# Reshaping an antibody against methylmalonyl-CoA/ethylmalonyl-CoA epimerase

The starting design is an antibody Fv that sits over the Asn39–Gly43 stretch of methylmalonyl-CoA/ethylmalonyl-CoA epimerase. All structures and binding outcomes here are computed, and none has been measured.

Target sequence: MIKVEVTMEILQVAQHADDLDRASAFYEMLLGGPPAACNTTAGVLYFNVGRSRLLLDAAAPSCTFSFLVDDVRQSIERMHTLGVEVVDEPHVVFTHTDDTLGPAGNDEWLALIRDSEGNTVGLISHEPRHDP

Starting design: VH: QVQLVQSGAEVKKPGASVKVSCKASGYNVNYLVINWVRQAPGQGLEWIGWISMKYGKAKYNEKFKGRVTMTRDTSISTAYMELSRLRSDDTAVYYCATPDPLIIRGLAYWGQGTLVTVSS VL: DIQMTQSPSSLSASVGDRVTITCKASQNIYNSLAWFQQKPGKAPKALIYSASSLYSGVPSRFSGSGSGTDFTLTISSLQPEDFATYYCQQERSDPATFGQGTKLEIK

Co-folded model of the target and the binder:
């Protein structure tokens, strides 16, 4: 089994944002804290997310990515309460039978929301086996 | 290290348009966001907007929406600002300026300014 | 739009004086504030970014402080070449508004 080298990490994800004030308000709500930096004369806004950063860029193209959260179902309940568009409700997308792609013994739950800028953003949590 | 050189002074009549150029050197222009700022005689500074040299996308101060257009030609490292339907209160020095591409904060480098005079 | 209000509008000072200029934002701009110096007939010159960081080549007698809504530019020992008009600019929200300026004159 070949693992990714320890020295390579995802440092930054760049995401498009037409309105940096609107994006700032949305991501402050979603991430639970203020931006790390903002410069409207360069069209950029930054948030720290764990060891990575989210760049919101008024000129760059959109991308897709997912945040790891503690409980995606709870997060989506909060999104509904706040009037955030939920694109896909929480559902299981993968079962981790070993540690290759995530913690063994867990289901991987995914939901999709729409941010203030029209981008689709994923929320993922790992939950112990669900037996409906 | 970045140098911005602007086109020369212009005299225009009300209702006309003006197009000011800003040529960048000393850095790869694709990493610059060119802002435009004006200063009426004896007055302060007013931000007009910016254009991304890499993507060609522009953002404008709502005050100028519908009258300002920003374009660029990366092959000659030049940004342009066109202001239409000129009025006498558009008389000002027009500056281009850019954040430092490595710091990406503040308007670090400024052109020499272009005087645009609008008189009837 | 975020209004930036500078104080004082003008002041007279002597070489060697400590000079303080303030800039107040109408709402929280965190540390997204820059300071500029402008001499007559010249383009503005950048002094400070992110409220307190000096650009390379700016003399150490210049300093910036503040966050949120209240910001200060300080010149610790005024030199003859420091007589100019000073502007703050916020970069938090479009449009990136400037203060009205503070004219610093020799006494």
């Amino acid at each position: 089994m070949i693992k990714v080298e320890v020295t390579m990490e995802i440092l930054q994800v760049a995401q498009h944002a037409d309105d940096l004030d609107r994006a700032s308000a949305f991501y402050e709500m979603l991430l639970g804290g203020p931006p790390a930096a903002c410069n409207t004369t360069a069209g950029v806004l930054y948030f720290n997310v764990g060891r990575s950063r989210l760049l919101l860029d008024a000129a760059a193209p959109s991308c897709t990515f997912s945040f790891l959260v503690d409980d995606v179902r709870q997060s989506i309940e909060r999104m509904h309460t706040l009037g955030v568009e939920v694109v896909d409700e929480p559902h299981v997308v993968f079962t981790h039978t070993d540690d290759t792609l995530g913690p063994a013994g867990n289901d991987e739950w995914l939901a999709l929301i729409r941010d203030s800028e029209g981008n689709t953003v994923g929320l993922i949590s790992h939950e112990p086996r669900h037996d409906p | 290290q970045v140098q911005l050189v602007q086109s020369g002074a212009e005299v225009k009549k009300p209702g006309a348009s003006v197009k000011v150029s800003c040529k960048a050197s000393g850095y790869n222009v694709n990493y610059l966001v060119i802002n435009w700022v004006r200063q009426a005689p004896g007055q302060g500074l007013e931000w007009i907007g910016w254009i991304s040299m890499k993507y060609g996308k522009a953002k404008y101060n709502e005050k100028f929406k519908g009258r300002v257009t920003m374009t660029r030609d990366t092959s000659i490292s030049t940004a342009y600002m066109e202001l239409s339907r000129l009025r006498s209160d558009d008389t000002a020095v027009y500056y281009c300026a850019t954040p430092d591409p490595l710091i990406i904060r503040g308007l670090a480098y400024w052109g020499q300014g272009t005087l645009v005079t609008v008189s009837s | 739009d975020i209004q930036m209000t500078q104080s004082p509008s003008s002041l007279s000072a002597s070489v060697g004086d400590r000079v303080t200029i303030t800039c107040k934002a109408s709402q929280n701009i965190y540390n997204s504030l820059a300071w500029f110096q402008q001499k007559p007939g010249k383009a503005p010159k950048a002094l400070i970014y992110s409220a307190s960081s000096l650009y390379s080549g700016v003399p150490s007698r210049f300093s910036g402080s503040g966050s949120g809504t209240d910001f200060t530019l300080t010149i610790s020992s005024l030199q003859p070449e420091d007589f100019a008009t000073y502007y703050c600019q916020q970069e938090r929200s479009d449009p990136a508004t400037f203060g009205q300026g503070t004219k610093l004159e020799i006494k």

Numbering is sequential along each chain. Antibody residues carry VH or VL, and unprefixed residues belong to the target.

VH Asn35, VH Pro99, VH Leu107 and VL Glu91 gather around Thr41. VH Trp50 and VH Tyr55 cover the neighbouring Ala58–Pro61 loop, while VL Arg92 reaches Asp21, Ser24 and Glu28 on a helix. Each variant is built on, and compared with, the best design so far.

## VL Glu91→Gln

What happens when this CDR-L3 acid becomes an amide?

Result: The substitution is predicted to improve binding and is kept. Glutamine preserves the packing on Asn39 and Thr41 and the backbone hydrogen bond with Thr40. The VH Gly106 backbone gains hydrogen bonds to Asn39 and Thr41, though VL Arg92 loses its Glu28 salt bridge. A neutral side chain may be easier to bury against these uncharged residues.

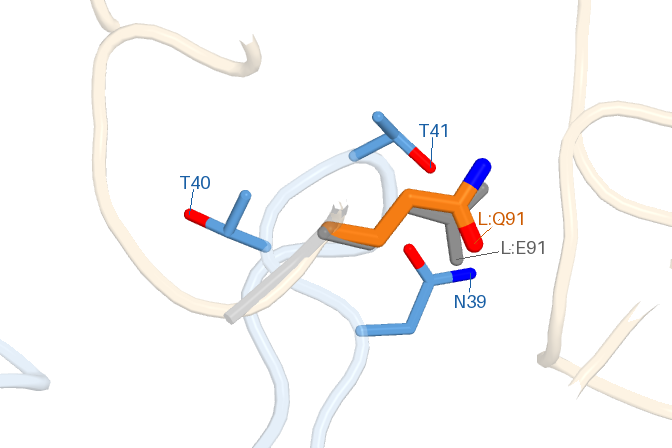
VL Glu91→Gln beside Asn39, Thr40 and Thr41, with the old side chain gray, the new one orange and target residues blue. Throughout, dashed lines are the polar contacts of just the one model drawn; the text follows the consensus of the predictions, so the two can differ.

## VH Ile103→Lys, VL Tyr30→Arg and VL Asp94→Phe

How do changes across CDR-H3, CDR-L1 and CDR-L3 combine?

Result: This variant scores above the best design so far, and all three substitutions carry forward. VL Arg30 turns tyrosine's hydrogen bond with Glu28 into a salt bridge, keeping Pro35 but releasing Pro34. VL Phe94 trades a hydrogen bond to Thr40 for packing against Leu20, Thr40 and Ala58, a largely nonpolar patch. VH position 103 has no lasting contact before or after, and the VH Gly106 bonds disappear. Charge pairing and hydrophobic burial are plausible contributors, but neither is isolated.

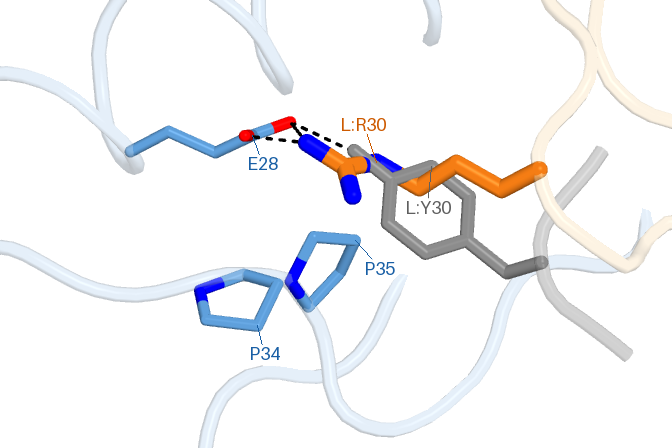
VL Tyr30→Arg with Glu28, Pro34 and Pro35.

## VL Gln89→Ser

What does a shorter side chain do at the base of CDR-L3?

Result: Serine is predicted to impair binding. Glutamine only grazes Thr41, and serine loses even that. Contacts gained by VL Arg92 and VL Phe94 do not compensate, so glutamine may help support the site from within.

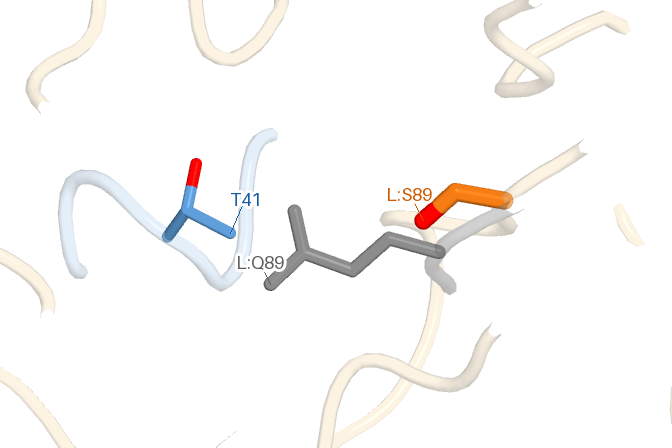
VL Gln89→Ser near Thr41.

## VH Tyr55→Gly and VL Ser93→Lys

What follows from removing a CDR-H2 ring and adding a CDR-L3 charge?

Result: The pair scores below the best design so far. Glycine gives up tyrosine's packing across Ala59, Ala60 and Pro61, and VH Trp50 and VH Lys57 also lose contact with Ala59. VL Lys93 rests against Asp21, which serine only brushed, but forms no salt bridge. Uncovering the nonpolar loop is the likelier cost.

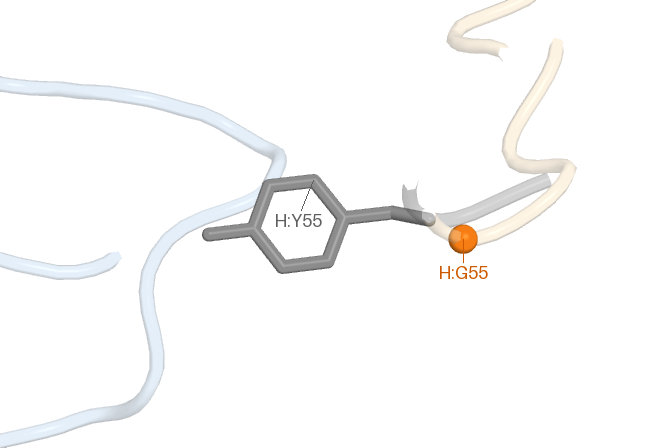
VH Tyr55→Gly, with the old binder laid onto the new pose and no target residue close enough to draw.

## VL Ser93→Trp

How does a bulky aromatic fare here in CDR-L3?

Result: Predicted binding is about the same, so serine stays. Tryptophan lies against Asp21, and VH Lys59 gains a salt bridge with Asp18, but VL Arg30 loses its bridge to Glu28. These shifts may cancel.

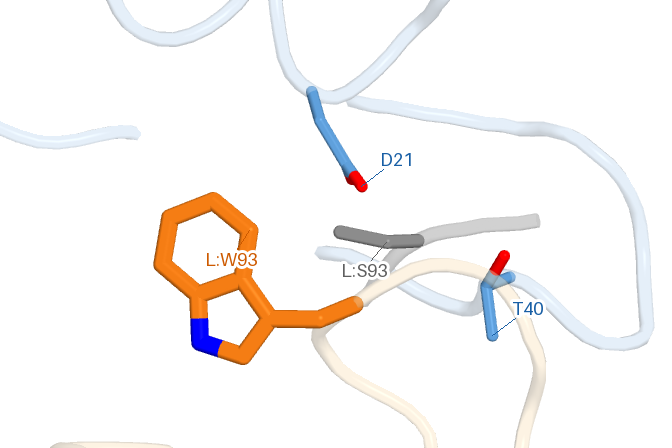
VL Ser93→Trp with Asp21 and Thr40.

## VH Ala108→Lys, VL Arg30→Tyr and VL Gln91→Asp

What comes of redistributing charge across three loops?

Result: The combination is predicted to impair binding. VL Asp91 adds hydrogen bonds to Thr40 and Thr41, yet VL Tyr30 cannot replace the Glu28 salt bridge, and VL Arg92 loses its bridge to Asp21. VH position 108 stays clear of the target. The extra hydrogen bonds may not repay the lost charge pairs and the burial of an acid.

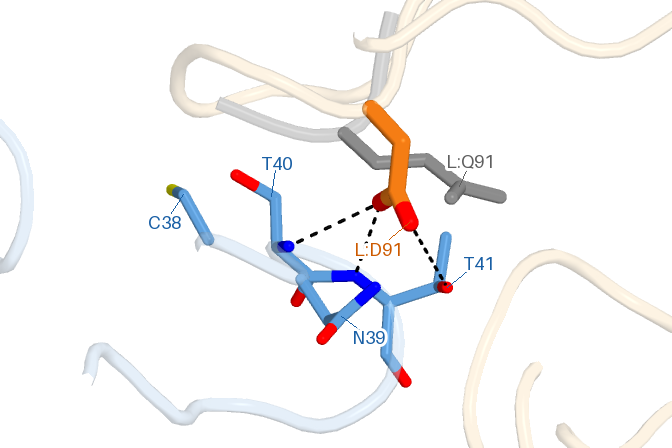
VL Gln91→Asp with Cys38, Asn39, Thr40 and Thr41.

## VL Ser93→Asn

What does a small amide do in CDR-L3?

Result: It scores level with the best design so far and is not kept. Where serine skims Asp21 and Thr40, asparagine packs against Asp21 and hydrogen-bonds to Asp19. That bond may merely replace one with water.

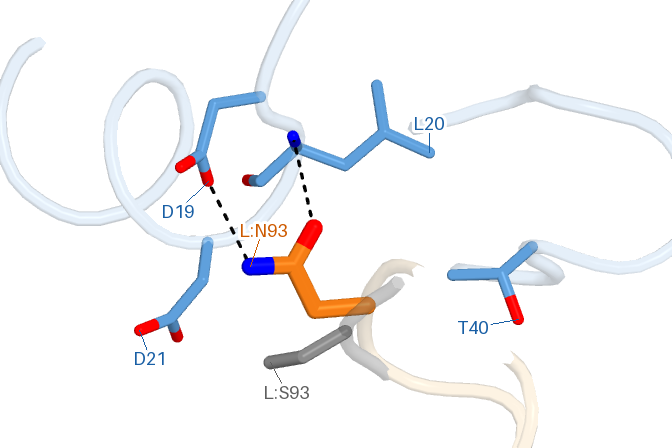
VL Ser93→Asn with Asp19, Leu20, Asp21 and Thr40.

## VH Ser52→Met and VL Gln91→Thr

What if a CDR-H2 side chain grows while one in CDR-L3 shrinks?

Result: This variant scores below the best design so far. VL Thr91 retains a backbone bond with Thr40 but loses the packing on Asn39 and Thr41. VH Met52 presses on Gly43 and Ala59, while VH Trp50 loses Ala58 and Ala59 and VH Tyr55 loses Ala60. Either short reach or crowding could be responsible.

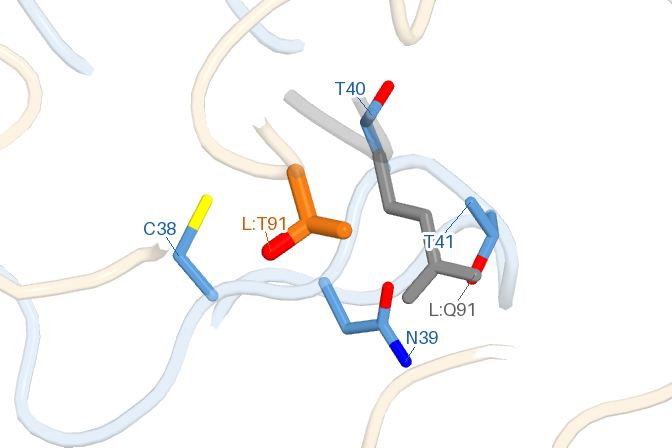
VL Gln91→Thr with Cys38, Asn39, Thr40 and Thr41.

## VH Tyr55→Trp and VH Pro99→Lys

How do larger residues fare in CDR-H2 and CDR-H3?

Result: The pair is predicted to impair binding severely. Previously, tyrosine covered Ala59–Pro61 and proline met Thr41 and Ala42. The variant cannot be placed reliably, so its contacts offer no explanation, though a long, charged lysine may fit poorly in proline's space.

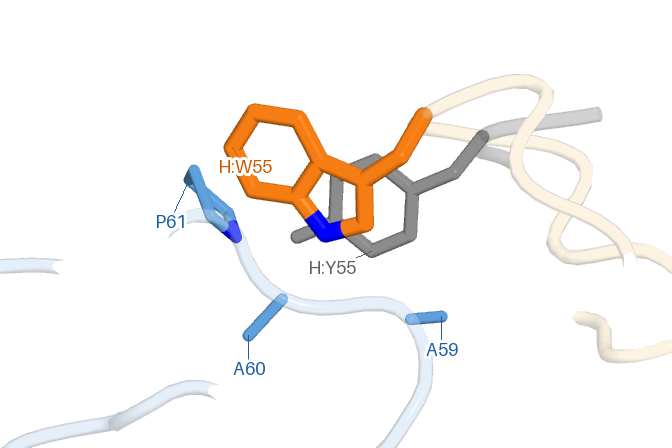
VH Tyr55→Trp with Ala59, Ala60 and Pro61.

## VH Trp50→Arg and VL Arg30→Lys

What is the effect of these basic residues in CDR-H2 and CDR-L1?

Result: The variant scores far below the best design so far. VH Arg50 keeps the hydrogen bond to Thr40's backbone and the Thr41 contact, but loses Gly43, Ala58 and Ala59. VH Tyr55 also slips off Ala60 and Pro61. VL Lys30 only grazes Pro34, with no Glu28 bridge. Tryptophan's broad face probably suits these small residues better, although both substitutions may contribute.

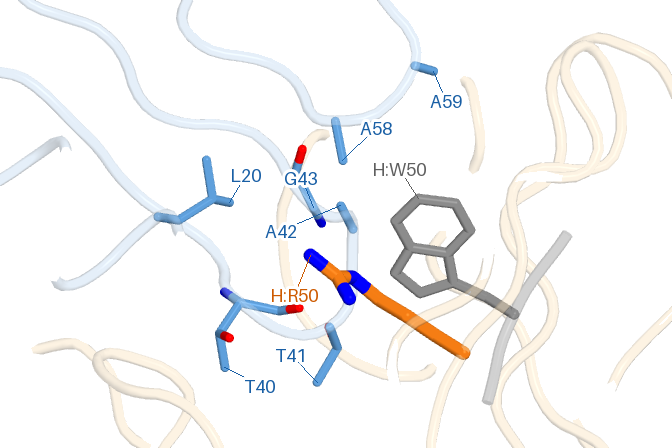
VH Trp50→Arg with Leu20, Thr40–Gly43, Ala58 and Ala59.

## VL Arg30→Val and VL Arg92→Asn

What happens when CDR-L1 and CDR-L3 each exchange an arginine for a neutral residue?

Result: Together they are predicted to impair binding. VL Val30 loses Glu28 and Pro35, while VL Asn92 gives up the Asp21 salt bridge and Ser24 hydrogen bond. The acidic helix appears to prefer long, positive partners.

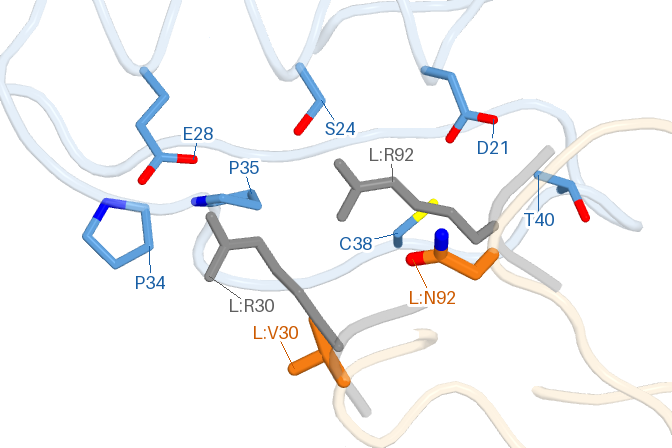
VL Arg92→Asn and VL Arg30→Val with Asp21, Ser24, Glu28 and nearby target residues.

## VH Ser52→His

How does an imidazole ring fare in CDR-H2?

Result: Histidine scores below serine. It makes firmer contact with Ala59, but VH Trp50 loses that residue and VH Tyr55 loses Ala60 and Pro61. As with methionine, added bulk seems to disturb the neighbouring aromatics.

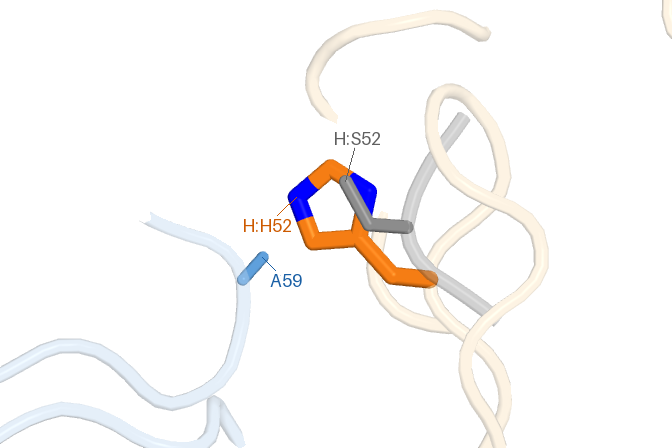
VH Ser52→His beside Ala59.

## VL Ser93→Gln and VL Ala96→Thr

What do two somewhat larger polar residues do in CDR-L3?

Result: They are predicted to improve binding, and both are kept. Light touches become definite contacts: VL Gln93 hydrogen-bonds to Asp21, and VL Thr96 packs against Thr41. The VH Arg105 backbone also bonds to Asn39. Better filling around Thr41 may matter, since earlier single changes at VL position 93 were neutral, but the credit cannot be divided.

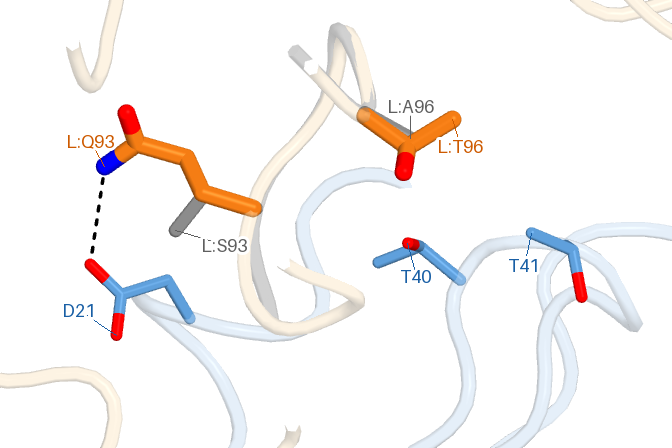
VL Ser93→Gln and VL Ala96→Thr with Asp21, Thr40 and Thr41.

## VH Met53→Ile

What does a branched side chain do here in CDR-H2?

Result: Isoleucine is predicted to impair binding. Neither residue consistently touches the target, but VH Lys57 loses its hydrogen bond to Ala58's backbone. Branching may subtly reshape the antibody loop.

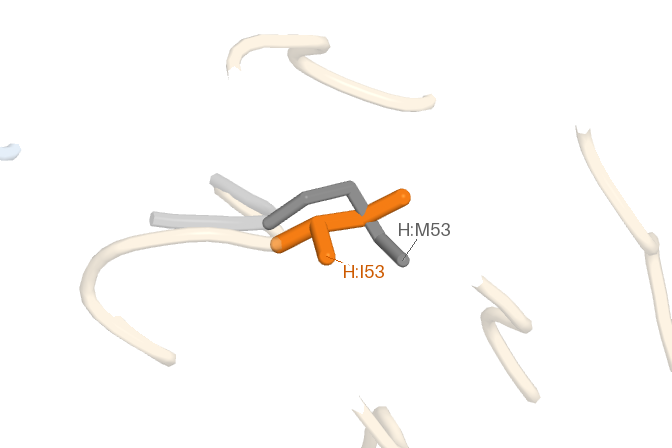
VH Met53→Ile, with no target residue close enough to draw.

## VH Arg105→Ser and VH Ala108→Leu

How does CDR-H3 respond to this pair?

Result: Predicted binding hardly changes, and neither substitution is kept. VH position 105 bonds to Asn39 through its backbone, which serine preserves, and VH position 108 remains out of contact.

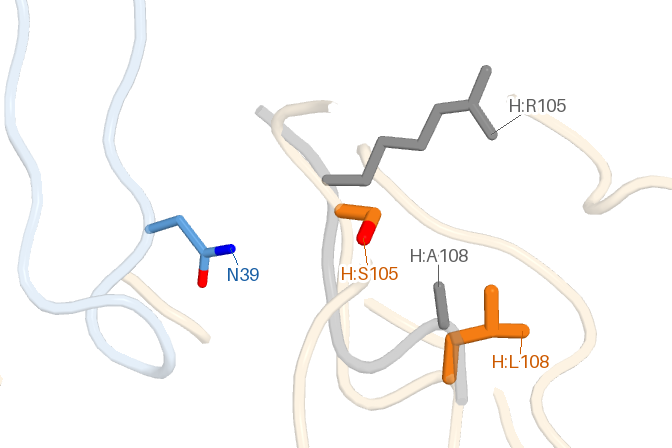
VH Arg105→Ser and VH Ala108→Leu, with Asn39.

## VH Pro99→Leu, VL Arg30→Tyr and VL Phe94→Thr

What do these CDR-H3, CDR-L1 and CDR-L3 changes do together?

Result: The variant scores far below the best design so far. VH Leu99 keeps Ala42 but loses Thr41, and VL Tyr30 forfeits the Glu28 salt bridge. VL Thr94 abandons Leu20 and Ala58 and only skims Thr40. Losses at three sites probably add up.

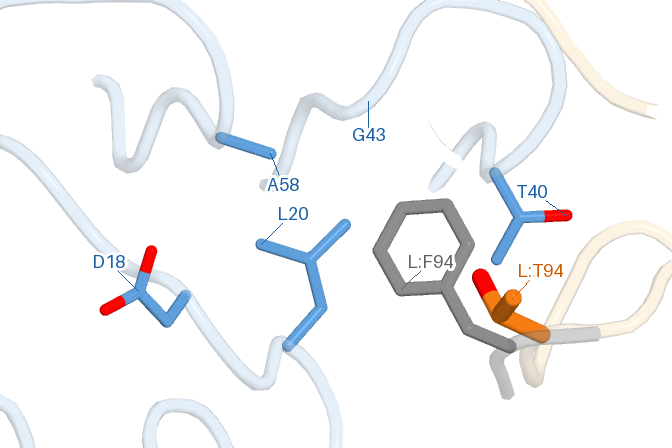
VL Phe94→Thr with Asp18, Leu20, Thr40, Gly43 and Ala58.

## The overall best design

The best design carries VH Ile103→Lys and, in VL, Tyr30→Arg, Glu91→Gln, Ser93→Gln, Asp94→Phe and Ala96→Thr. It scores far above the start, and its predicted interface is moderately confident.

Final design: VH: QVQLVQSGAEVKKPGASVKVSCKASGYNVNYLVINWVRQAPGQGLEWIGWISMKYGKAKYNEKFKGRVTMTRDTSISTAYMELSRLRSDDTAVYYCATPDPLKIRGLAYWGQGTLVTVSS VL: DIQMTQSPSSLSASVGDRVTITCKASQNIRNSLAWFQQKPGKAPKALIYSASSLYSGVPSRFSGSGSGTDFTLTISSLQPEDFATYYCQQQRQFPTTFGQGTKLEIK

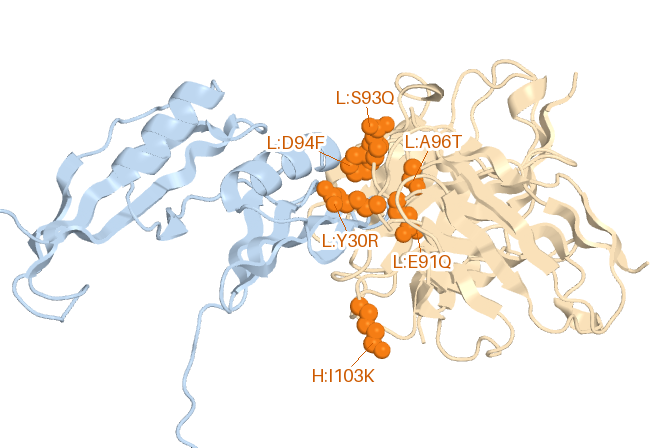
The whole final complex, with the target pale blue, the binder pale orange and side chains that differ from the start as orange spheres.

## What this target wants

The predictions favor a close, uncharged fit around Asn39–Ala42, supplied by VH Asn35, VH Pro99, VH Leu107, VL Gln91 and VL Thr96. They favor aromatics on the nonpolar surfaces: VH Trp50 and VH Tyr55 along Ala58–Pro61, and VL Phe94 against Leu20. The acidic helix is best met by VL Arg30 and VL Arg92, with VL Gln93 bonding to Asp21, while VH Lys57 pairs with Asp18. Many of these preferences rest on combined substitutions.

The predictions discourage bulk at VH position 52, an acid at VL position 91, and replacing those aromatics, arginines or VH Pro99. Even VL Gln89 and VH Met53, with little or no direct contact, appear best left alone.